# Nanobody substitutions against a Legionella quinlivanii peptide synthase

Target sequence, possibly a single domain of the synthase: MNTQQFNTLIADEEIPDGLIDSLQKCWLELFNSTSIDLNESFFHLGADSITVLKLLFRIQQQFGIRLVFRDIFENPTINLQAHLIKCKTHELS

Starting nanobody (VHH): QVQLVESGGGLVQAGGSLRLSCAVSGRISSDAVFGWFRQAPGKEREFVAGIFRSDGYTYVADSAKGRFTISRDNAKNSVYLQMDSLKPEDTALYYCAALQLSIDEDLPWEELFNYWGQGTQVTVSS

Here is the predicted structure of the unmutated complex.
């Protein structure tokens, strides 16, 4: 299953609406943008290591989940990150 | 190559305020991130607040939100932590730290801080 198919299935079934909305808000603020596709790559938007670090701070603040740089590199879209955050939240519970 | 010296700690009563200062010297990248950490007796060191040198973006830990404010003055190469509404549980040794561009993709971001001061003691009495 490629990244596009995976993102579509995740968005359809198991991600709480509030999680994706909150994560998208983080991305919109980081890029000073009004709209970002849920499957757009974080790095295609021009992110650098400082942008990744800001995102890691925001994810920890919003969701209580401590990610590393590799997590963003391997999960570069809102949909992939939402799934990762959901999985990490279940591990904590 | 980067040196950090904290000051401004002391004894204060609960509800009071302190301002910590961190003098930064040496070669400082425009991409550096400065942070305050603290360690209470018998506890692990914890992140308190951070600030990006380049644009002043800040992040404050949940335990300090609404009470502590981090700031910087690039002209003086200084970083500050304004601590208001202090509580006895804020008693700790407070460290200034810097993250300067050695990214290990597998480390938690707190562990990427690679320059540390000696610490300044803050004691909050009831």
């Amino acid at each position: 299953m490629n990244t596009q198919q995976f993102n579509t299935l995740i968005a359809d079934e198991e991600i709480p609406d509030g999680l994706i909305d909150s994560l998208q808000k983080c991305w919109l603020e980081l890029f000073n943008s009004t709209s970002i596709d849920l499957n757009e790559s974080f790095f295609h938007l021009g992110a650098d290591s400082i942008t990744v670090l800001k995102l890691l701070f925001r994810i920890q603040q919003q969701f209580g989940i401590r990610l590393v740089f590799r997590d963003i590199f391997e999960n570069p879209t809102i949909n992939l990150q939402a799934h990762l955050i959901k999985c990490k939240t279940h591990e904590l519970s | 190559q980067v040196q950090l010296v904290e000051s401004g700690g002391g004894l204060v009563q609960a509800g009071g305020s302190l301002r910590l200062s961190c003098a930064v010297s040496g070669r400082i990248s425009s991409d550096a991130v400065f942070g305050w950490f603290r360690q209470a007796p018998g506890k692990e060191r914890e992140f308190v607040a951070g600030i990006f040198r380049s644009d002043g973006y800040t992040y404050v830990a949940d335990s300090a939100k609404g009470r502590f404010t981090i700031s910087r003055d690039n002209a003086k190469n200084s970083v500050y932590l304004q601590m208001d509404s202090l509580k006895p549980e804020d008693t700790a040794l407070y460290y200034c730290a810097a993250l300067q561009l050695s990214i290990d993709e597998d480390l938690p971001w707190e562990e990427l801080f690679n320059y540390w001061g000696q610490g300044t003691q803050v004691t909050v009495s009831s």

The site was largely helical. It combined the target's hydrophobic I50, L53, F57 and F69 with its basic K54, R66 and R70. The binder's CDR2 lay against the helix carrying K54 and F57, while its CDR3 reached across to the stretch from R66 to R70. Residues are numbered sequentially along each chain, not by an antibody scheme.

All structures and binding outcomes here were computed, and none was measured. Each design made substitutions in the template, the best binder up to that point, and was compared with it.

## CDR2 and the helical face

F52L decreased predicted affinity. The binder's F52 had rested against the target's I50, L53, K54 and F57, and with leucine there the complex could not be modelled reliably. Leucine is still hydrophobic, but it probably could not cover that patch as a flat ring did. The starting design remained the template.

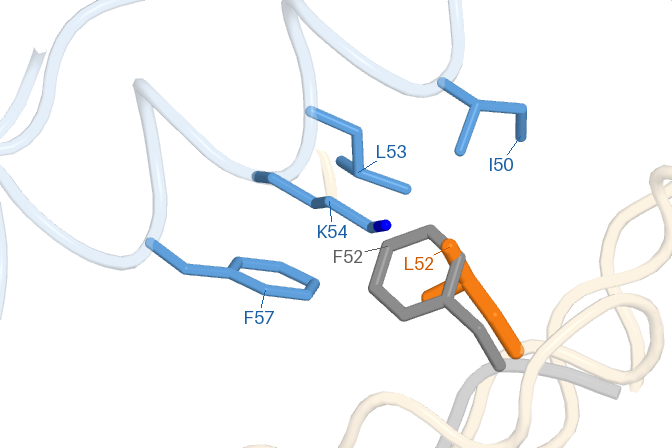
F52L, with the old side chain in gray, the new one in orange and the target's I50, L53, K54 and F57 in blue. These views use one predicted model apiece and draw its polar contacts as dashes; the text goes by what most predictions agree on, which may be fewer bonds.

Y59S was also inferior by the score and was set aside. The tyrosine had lain against the target's F57 and Q61, whereas the serine design had no dependable binding mode. In this template, removing the ring may have left too little surface against the helix.

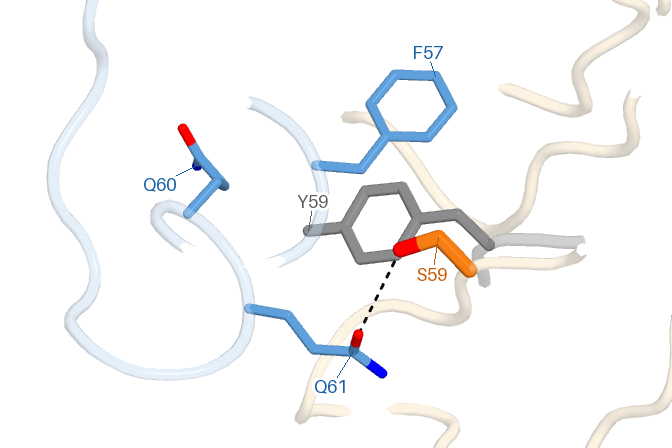
Y59S beside the target's F57, Q60 and Q61.

## CDR3 and the stretch from R66 to F73

E105F greatly increased predicted affinity. The glutamate had formed a salt bridge with the target's R70, packed against F69 and R70, and made backbone hydrogen bonds to both. Phenylalanine gave up the salt bridge, kept the rest and also reached the target's F73. Elsewhere, the binder's Y57 gained contact with the target's R58. A ring among the target's aromatic side chains was apparently worth more than the charge pair, and this design became the template.

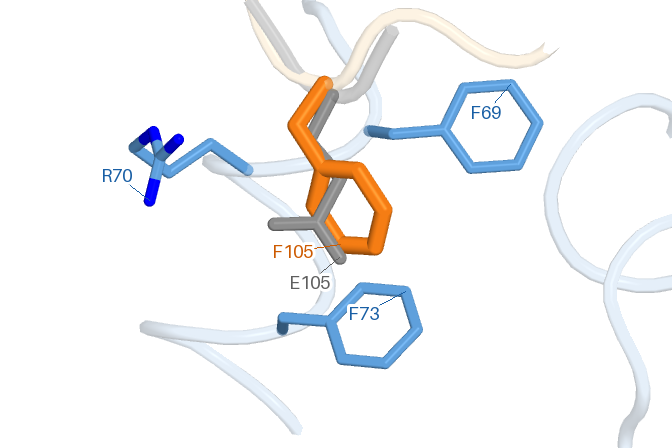
E105F with the target's F69, R70 and F73.

With E110F, predicted binding was far weaker. The glutamate had lain against the target's R66 and paired with its charge, which phenylalanine cannot do. No trustworthy pose emerged, so the lost salt bridge could not be separated from a poor fit of the ring. The template kept E110.

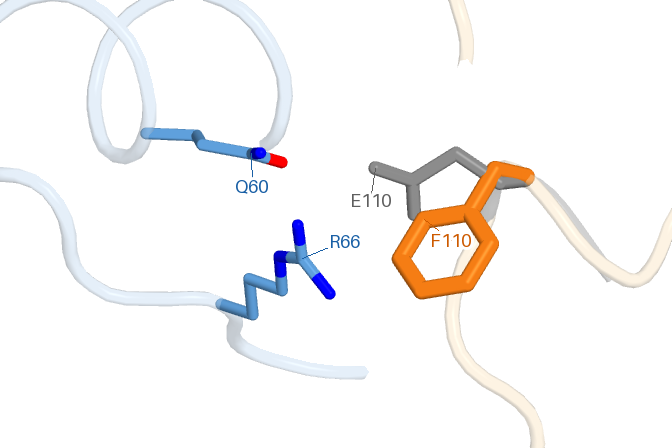
E110F near the target's Q60 and R66.

L107E was expected to be a much weaker binder and was dropped. The leucine had only grazed the target's V68, and the glutamate design could not be placed with confidence. So slight a contact does not explain the result, although the leucine may have helped hold CDR3 in shape.

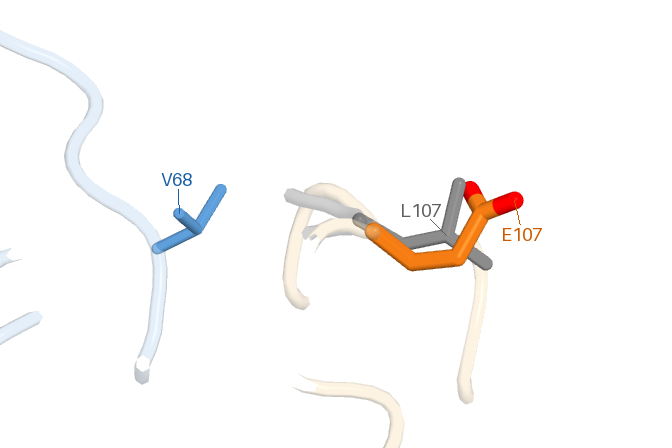
L107E next to the target's V68.

D106G+E110G was predicted to impair binding severely. The binder's D106 and E110 had formed salt bridges with the target's R70 and R66, respectively, and without them the model found no convincing complex. Glycines would remove both charges and could also loosen the loop. Neither substitution could be blamed individually, and neither was kept.

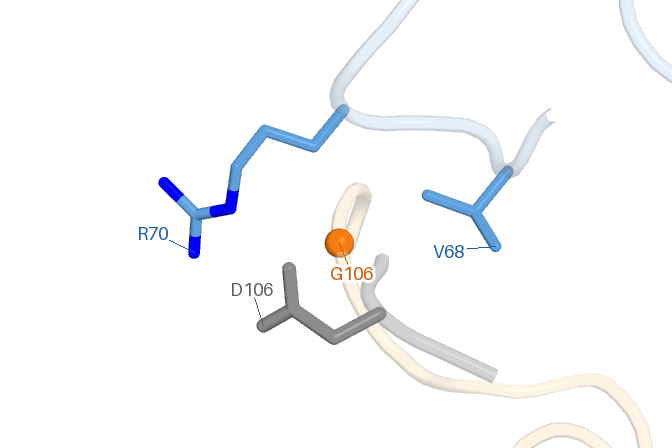
D106G, from D106G+E110G, with the target's V68 and R70.

I103M was far inferior by the score. Isoleucine had touched the target's F69, but methionine made no consistent contact. The binder's P108 also came away from the target's R66, while its L101 met the target's S49 and I50. These changes suggested that replacing a branched side chain with a flexible one had reseated the loop. I103 stayed.

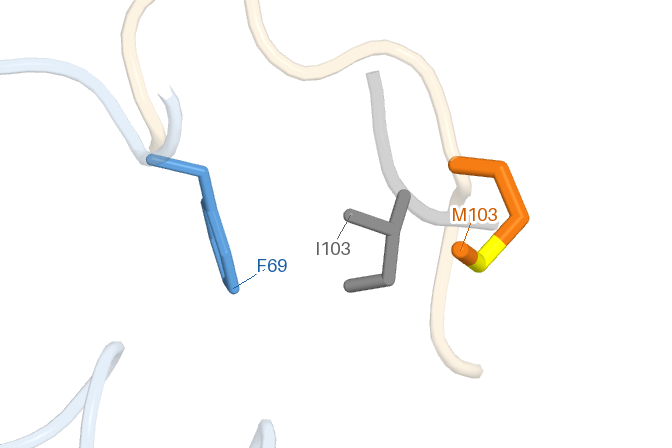
I103M beside the target's F69.

L107F sharply decreased predicted affinity and was discarded. In place of the leucine's marginal contact with the target's V68, it gave an uncertain pose. Since an aromatic ring and a charge had both fared badly, leucine's particular size and shape probably mattered to the loop, though the target contacts did not show how.

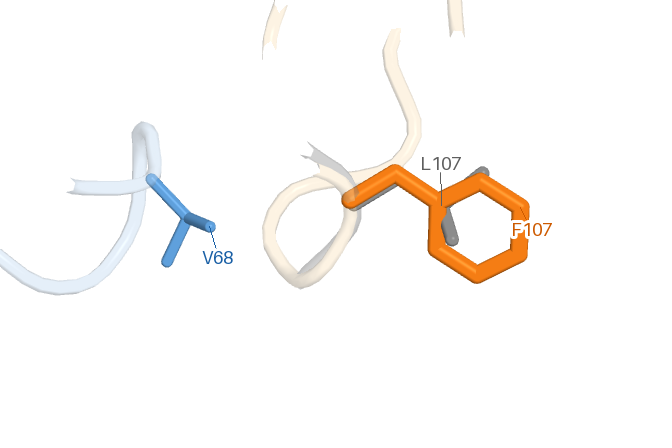
L107F next to the target's V68.

## Around the target's R58 and R70

Y57I left predicted affinity essentially unchanged. The tyrosine had packed against the target's K54 and R58 and hydrogen-bonded to R58, whereas isoleucine only brushed K54. Those tyrosine contacts therefore seemed to contribute little on balance. With nothing gained, the template stood.

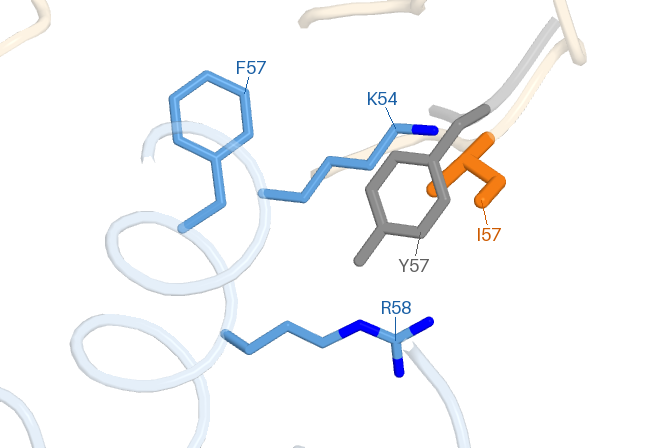
Y57I with the target's K54, F57 and R58.

Predicted binding was much weaker with D106T, which was not adopted. The aspartate had both touched the target's R70 and neutralized its charge, and threonine yielded no reliable complex. This isolated the position as the glycine pair had not. A plausible reading was that, after E105F, the binder depended on D106 for its remaining salt bridge to R70.

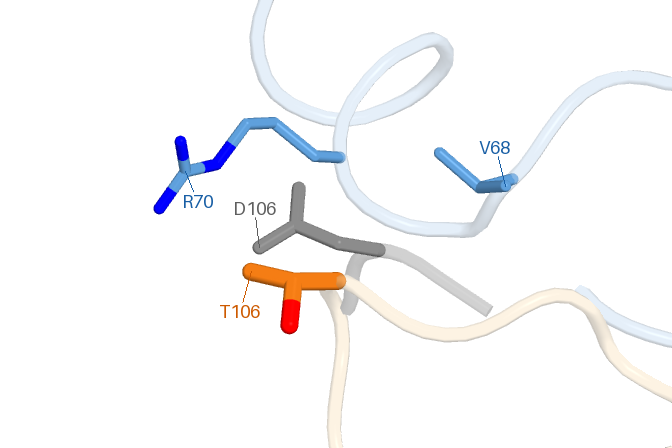
D106T near the target's V68 and R70.

Y57F+Y59S was predicted to improve binding and became the template. The binder's new F57 lost the hydrogen bond to the target's R58 but packed against the target's L30, K54, F57 and R58. Its S59 stayed against the target's F57 and hydrogen-bonded to Q61. The binder's V33 also reached the target's F57, and its T58 made a backbone hydrogen bond to R58, while its I103 left the target's F69.

Y59S alone had been unfavorable, so its effect depended on context. The smaller side chain and the less polar ring together may have let CDR2 settle closer to the helix. Y57F was never tried alone, and the gain belonged to the pair.

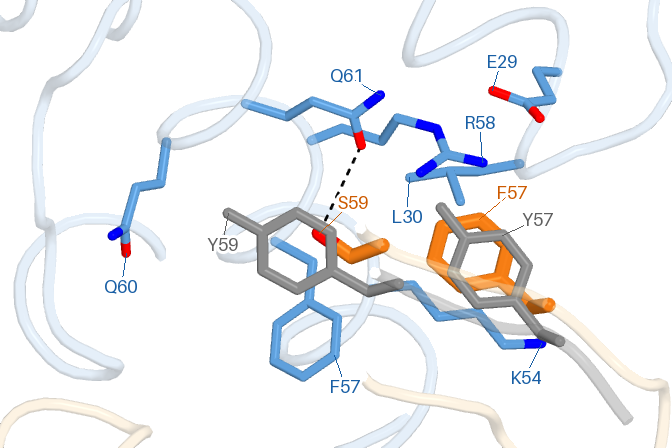
Y57F+Y59S with the target's L30, K54, F57, R58 and Q61 among the surrounding residues.

## The aromatic patches at F69 and F57

F105D greatly decreased predicted affinity, so the template kept F105. Aspartate preserved the backbone hydrogen bonds to the target's F69 and R70 and still touched F73. However, it no longer packed against F69 or R70, and it formed no salt bridge. The binder's D106 also lost its packing against R70. New contacts from the binder's L101 to the target's I50, and from I103 to F69, did not compensate. As with the original glutamate, an acid seemed a poorer match than a ring for this aromatic patch.

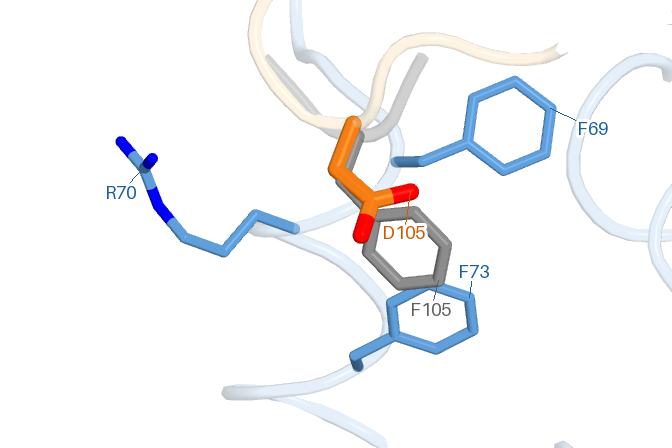
F105D against the target's F69, R70 and F73.

F52I was expected to be a far weaker binder and went no further. The phenylalanine's packing on the target's I50, L53, K54 and F57 gave way to an ill-defined complex. Together with F52L, this suggested that hydrophobicity was not enough without the breadth of the ring.

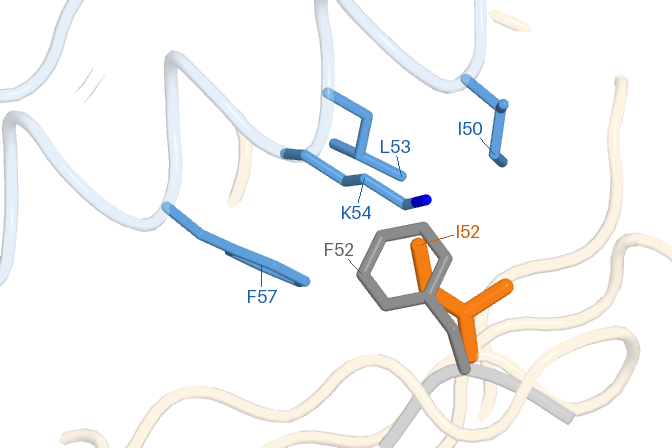
F52I facing the target's I50, L53, K54 and F57.

L112V was far inferior by the score and was not retained. Leucine had packed against the target's F69, and the valine design lacked a credible pose. Valine is shorter and branches closer to the backbone, so it may have failed to reach the ring or to support CDR3.

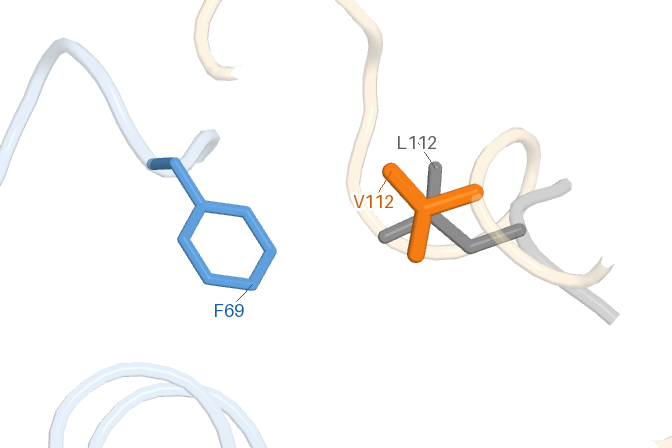
L112V beside the target's F69.

W109I increased predicted affinity. Tryptophan had lain against the target's F57 and Q60, with a hydrogen bond to Q60. Isoleucine gave up Q60, kept F57 and reached the target's L56. The binder's framework residue F47 also met the target's F57, while its E110 stopped packing against R66 but held the salt bridge. A compact aliphatic side chain probably nested better by L56 and let the neighboring surfaces close in. The substitution was carried into the template.

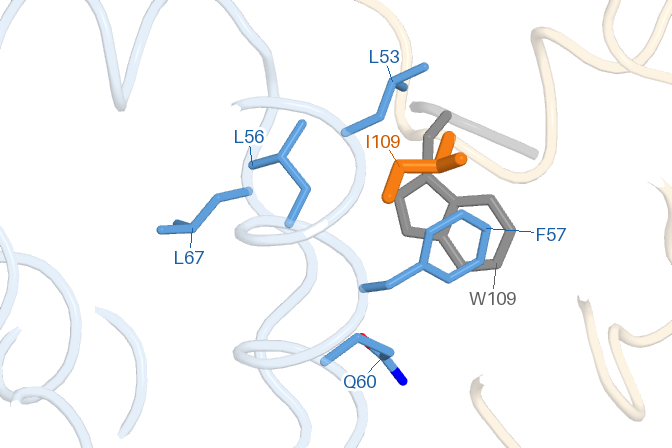
W109I with the target's L53, L56, F57, Q60 and L67.

## The edges and center of the site

With E110Y, predicted binding was about as strong as before, and the template kept E110. Tyrosine traded the salt bridge to the target's R66 for packing against its F57 and Q60, and the binder's P108 gained contact with the target's V68. The salt bridge was thus replaceable here. The contrast with E110F could reflect the hydroxyl or the intervening substitutions, including the room freed by W109I.

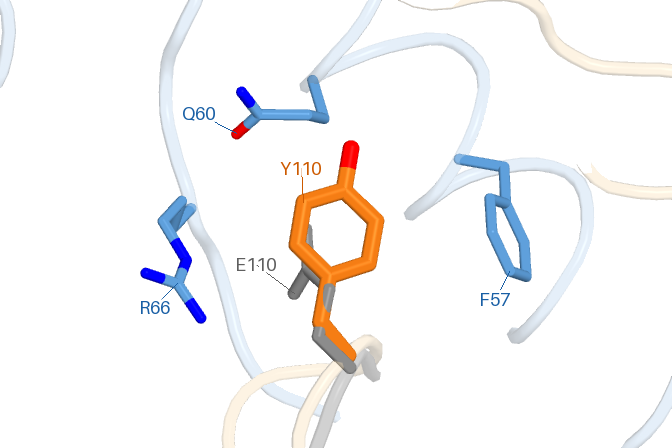
E110Y among the target's F57, Q60 and R66.

F52D+D104F was predicted to impair binding greatly and was rejected. The binder's D52 formed a salt bridge with the target's K54 but lost the ring's contacts with I50, L53 and F57. At binder position 104, a faint contact with the target's F69 became an equally faint one with S49.

The whole pose shifted. The binder's D31 and V33 made new contacts with the target's K54, but D55 lost its salt bridge to that lysine, D31 left the target's I50, and the binder's F57 left the target's L30. Losing F52 was a likely cause, given the earlier results there, although D104F may have contributed.

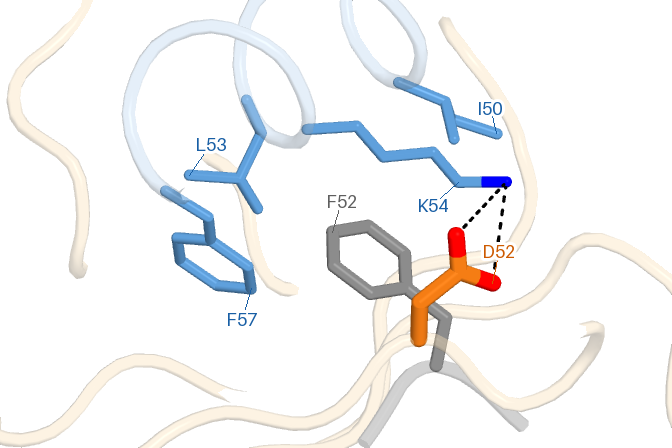
F52D, from F52D+D104F, with the target's I50, L53, K54 and F57.

L112Y made predicted binding much weaker and was also left out. Leucine's contact with the target's F69 was replaced by a complex too uncertain to interpret. Both a smaller and a larger side chain had now done poorly, which suggested a space closely matched to leucine.

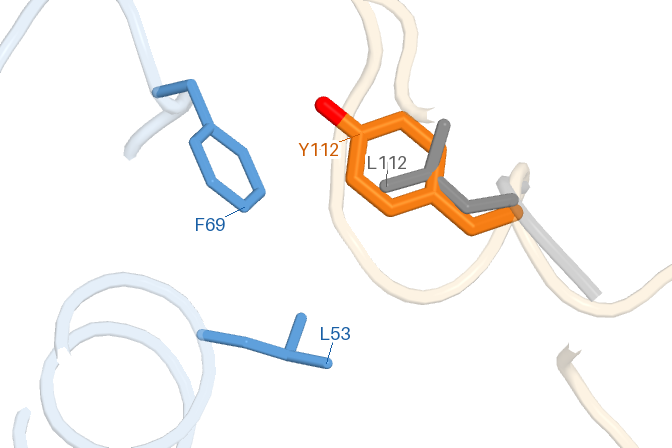
L112Y near the target's L53 and F69.

## The interface as a whole

The best design overall carried Y57F+Y59S+E105F+W109I. It was far superior to the start by the score, and its interface was modelled with confidence.

Its sequence was: QVQLVESGGGLVQAGGSLRLSCAVSGRISSDAVFGWFRQAPGKEREFVAGIFRSDGFTSVADSAKGRFTISRDNAKNSVYLQMDSLKPEDTALYYCAALQLSIDFDLPIEELFNYWGQGTQVTVSS

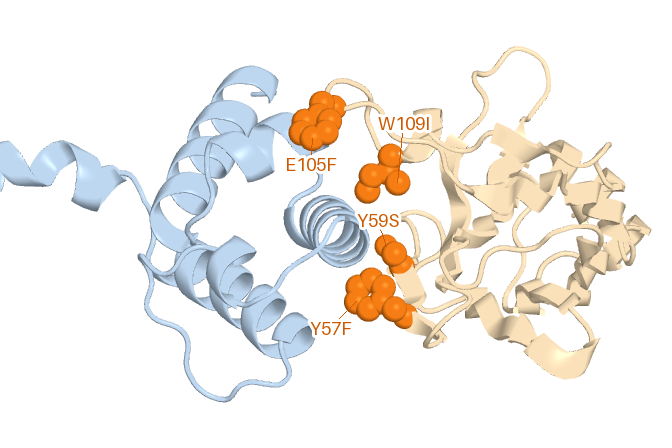
The final complex, with the target in pale blue, the binder in pale orange and the side chains that differ from the start as orange spheres.

The predictions favored close hydrophobic coverage of two areas of the target. On the helical face from I50 to F57, they called for phenylalanine at binder position 52 and preferred isoleucine to tryptophan at 109. The binder's F57 and S59 were favored as a pair, extending the interface to the target's L30 and Q61. Around the target's F69 and F73, they favored phenylalanine at binder position 105, with its backbone hydrogen bonds intact, and leucine at 112.

Charge mattered selectively. The models favored keeping the binder's D106 opposite the target's R70, while position 110 accepted either glutamate facing R66 or, in the final template, tyrosine. The binder's L107 and I103 were best left alone despite making little or no target contact, perhaps because they shaped CDR3.

The predictions argued against nonaromatic residues at binder position 52, acids at 105, removing the charge at 106, resizing L112, and making Y59S without its partner substitution.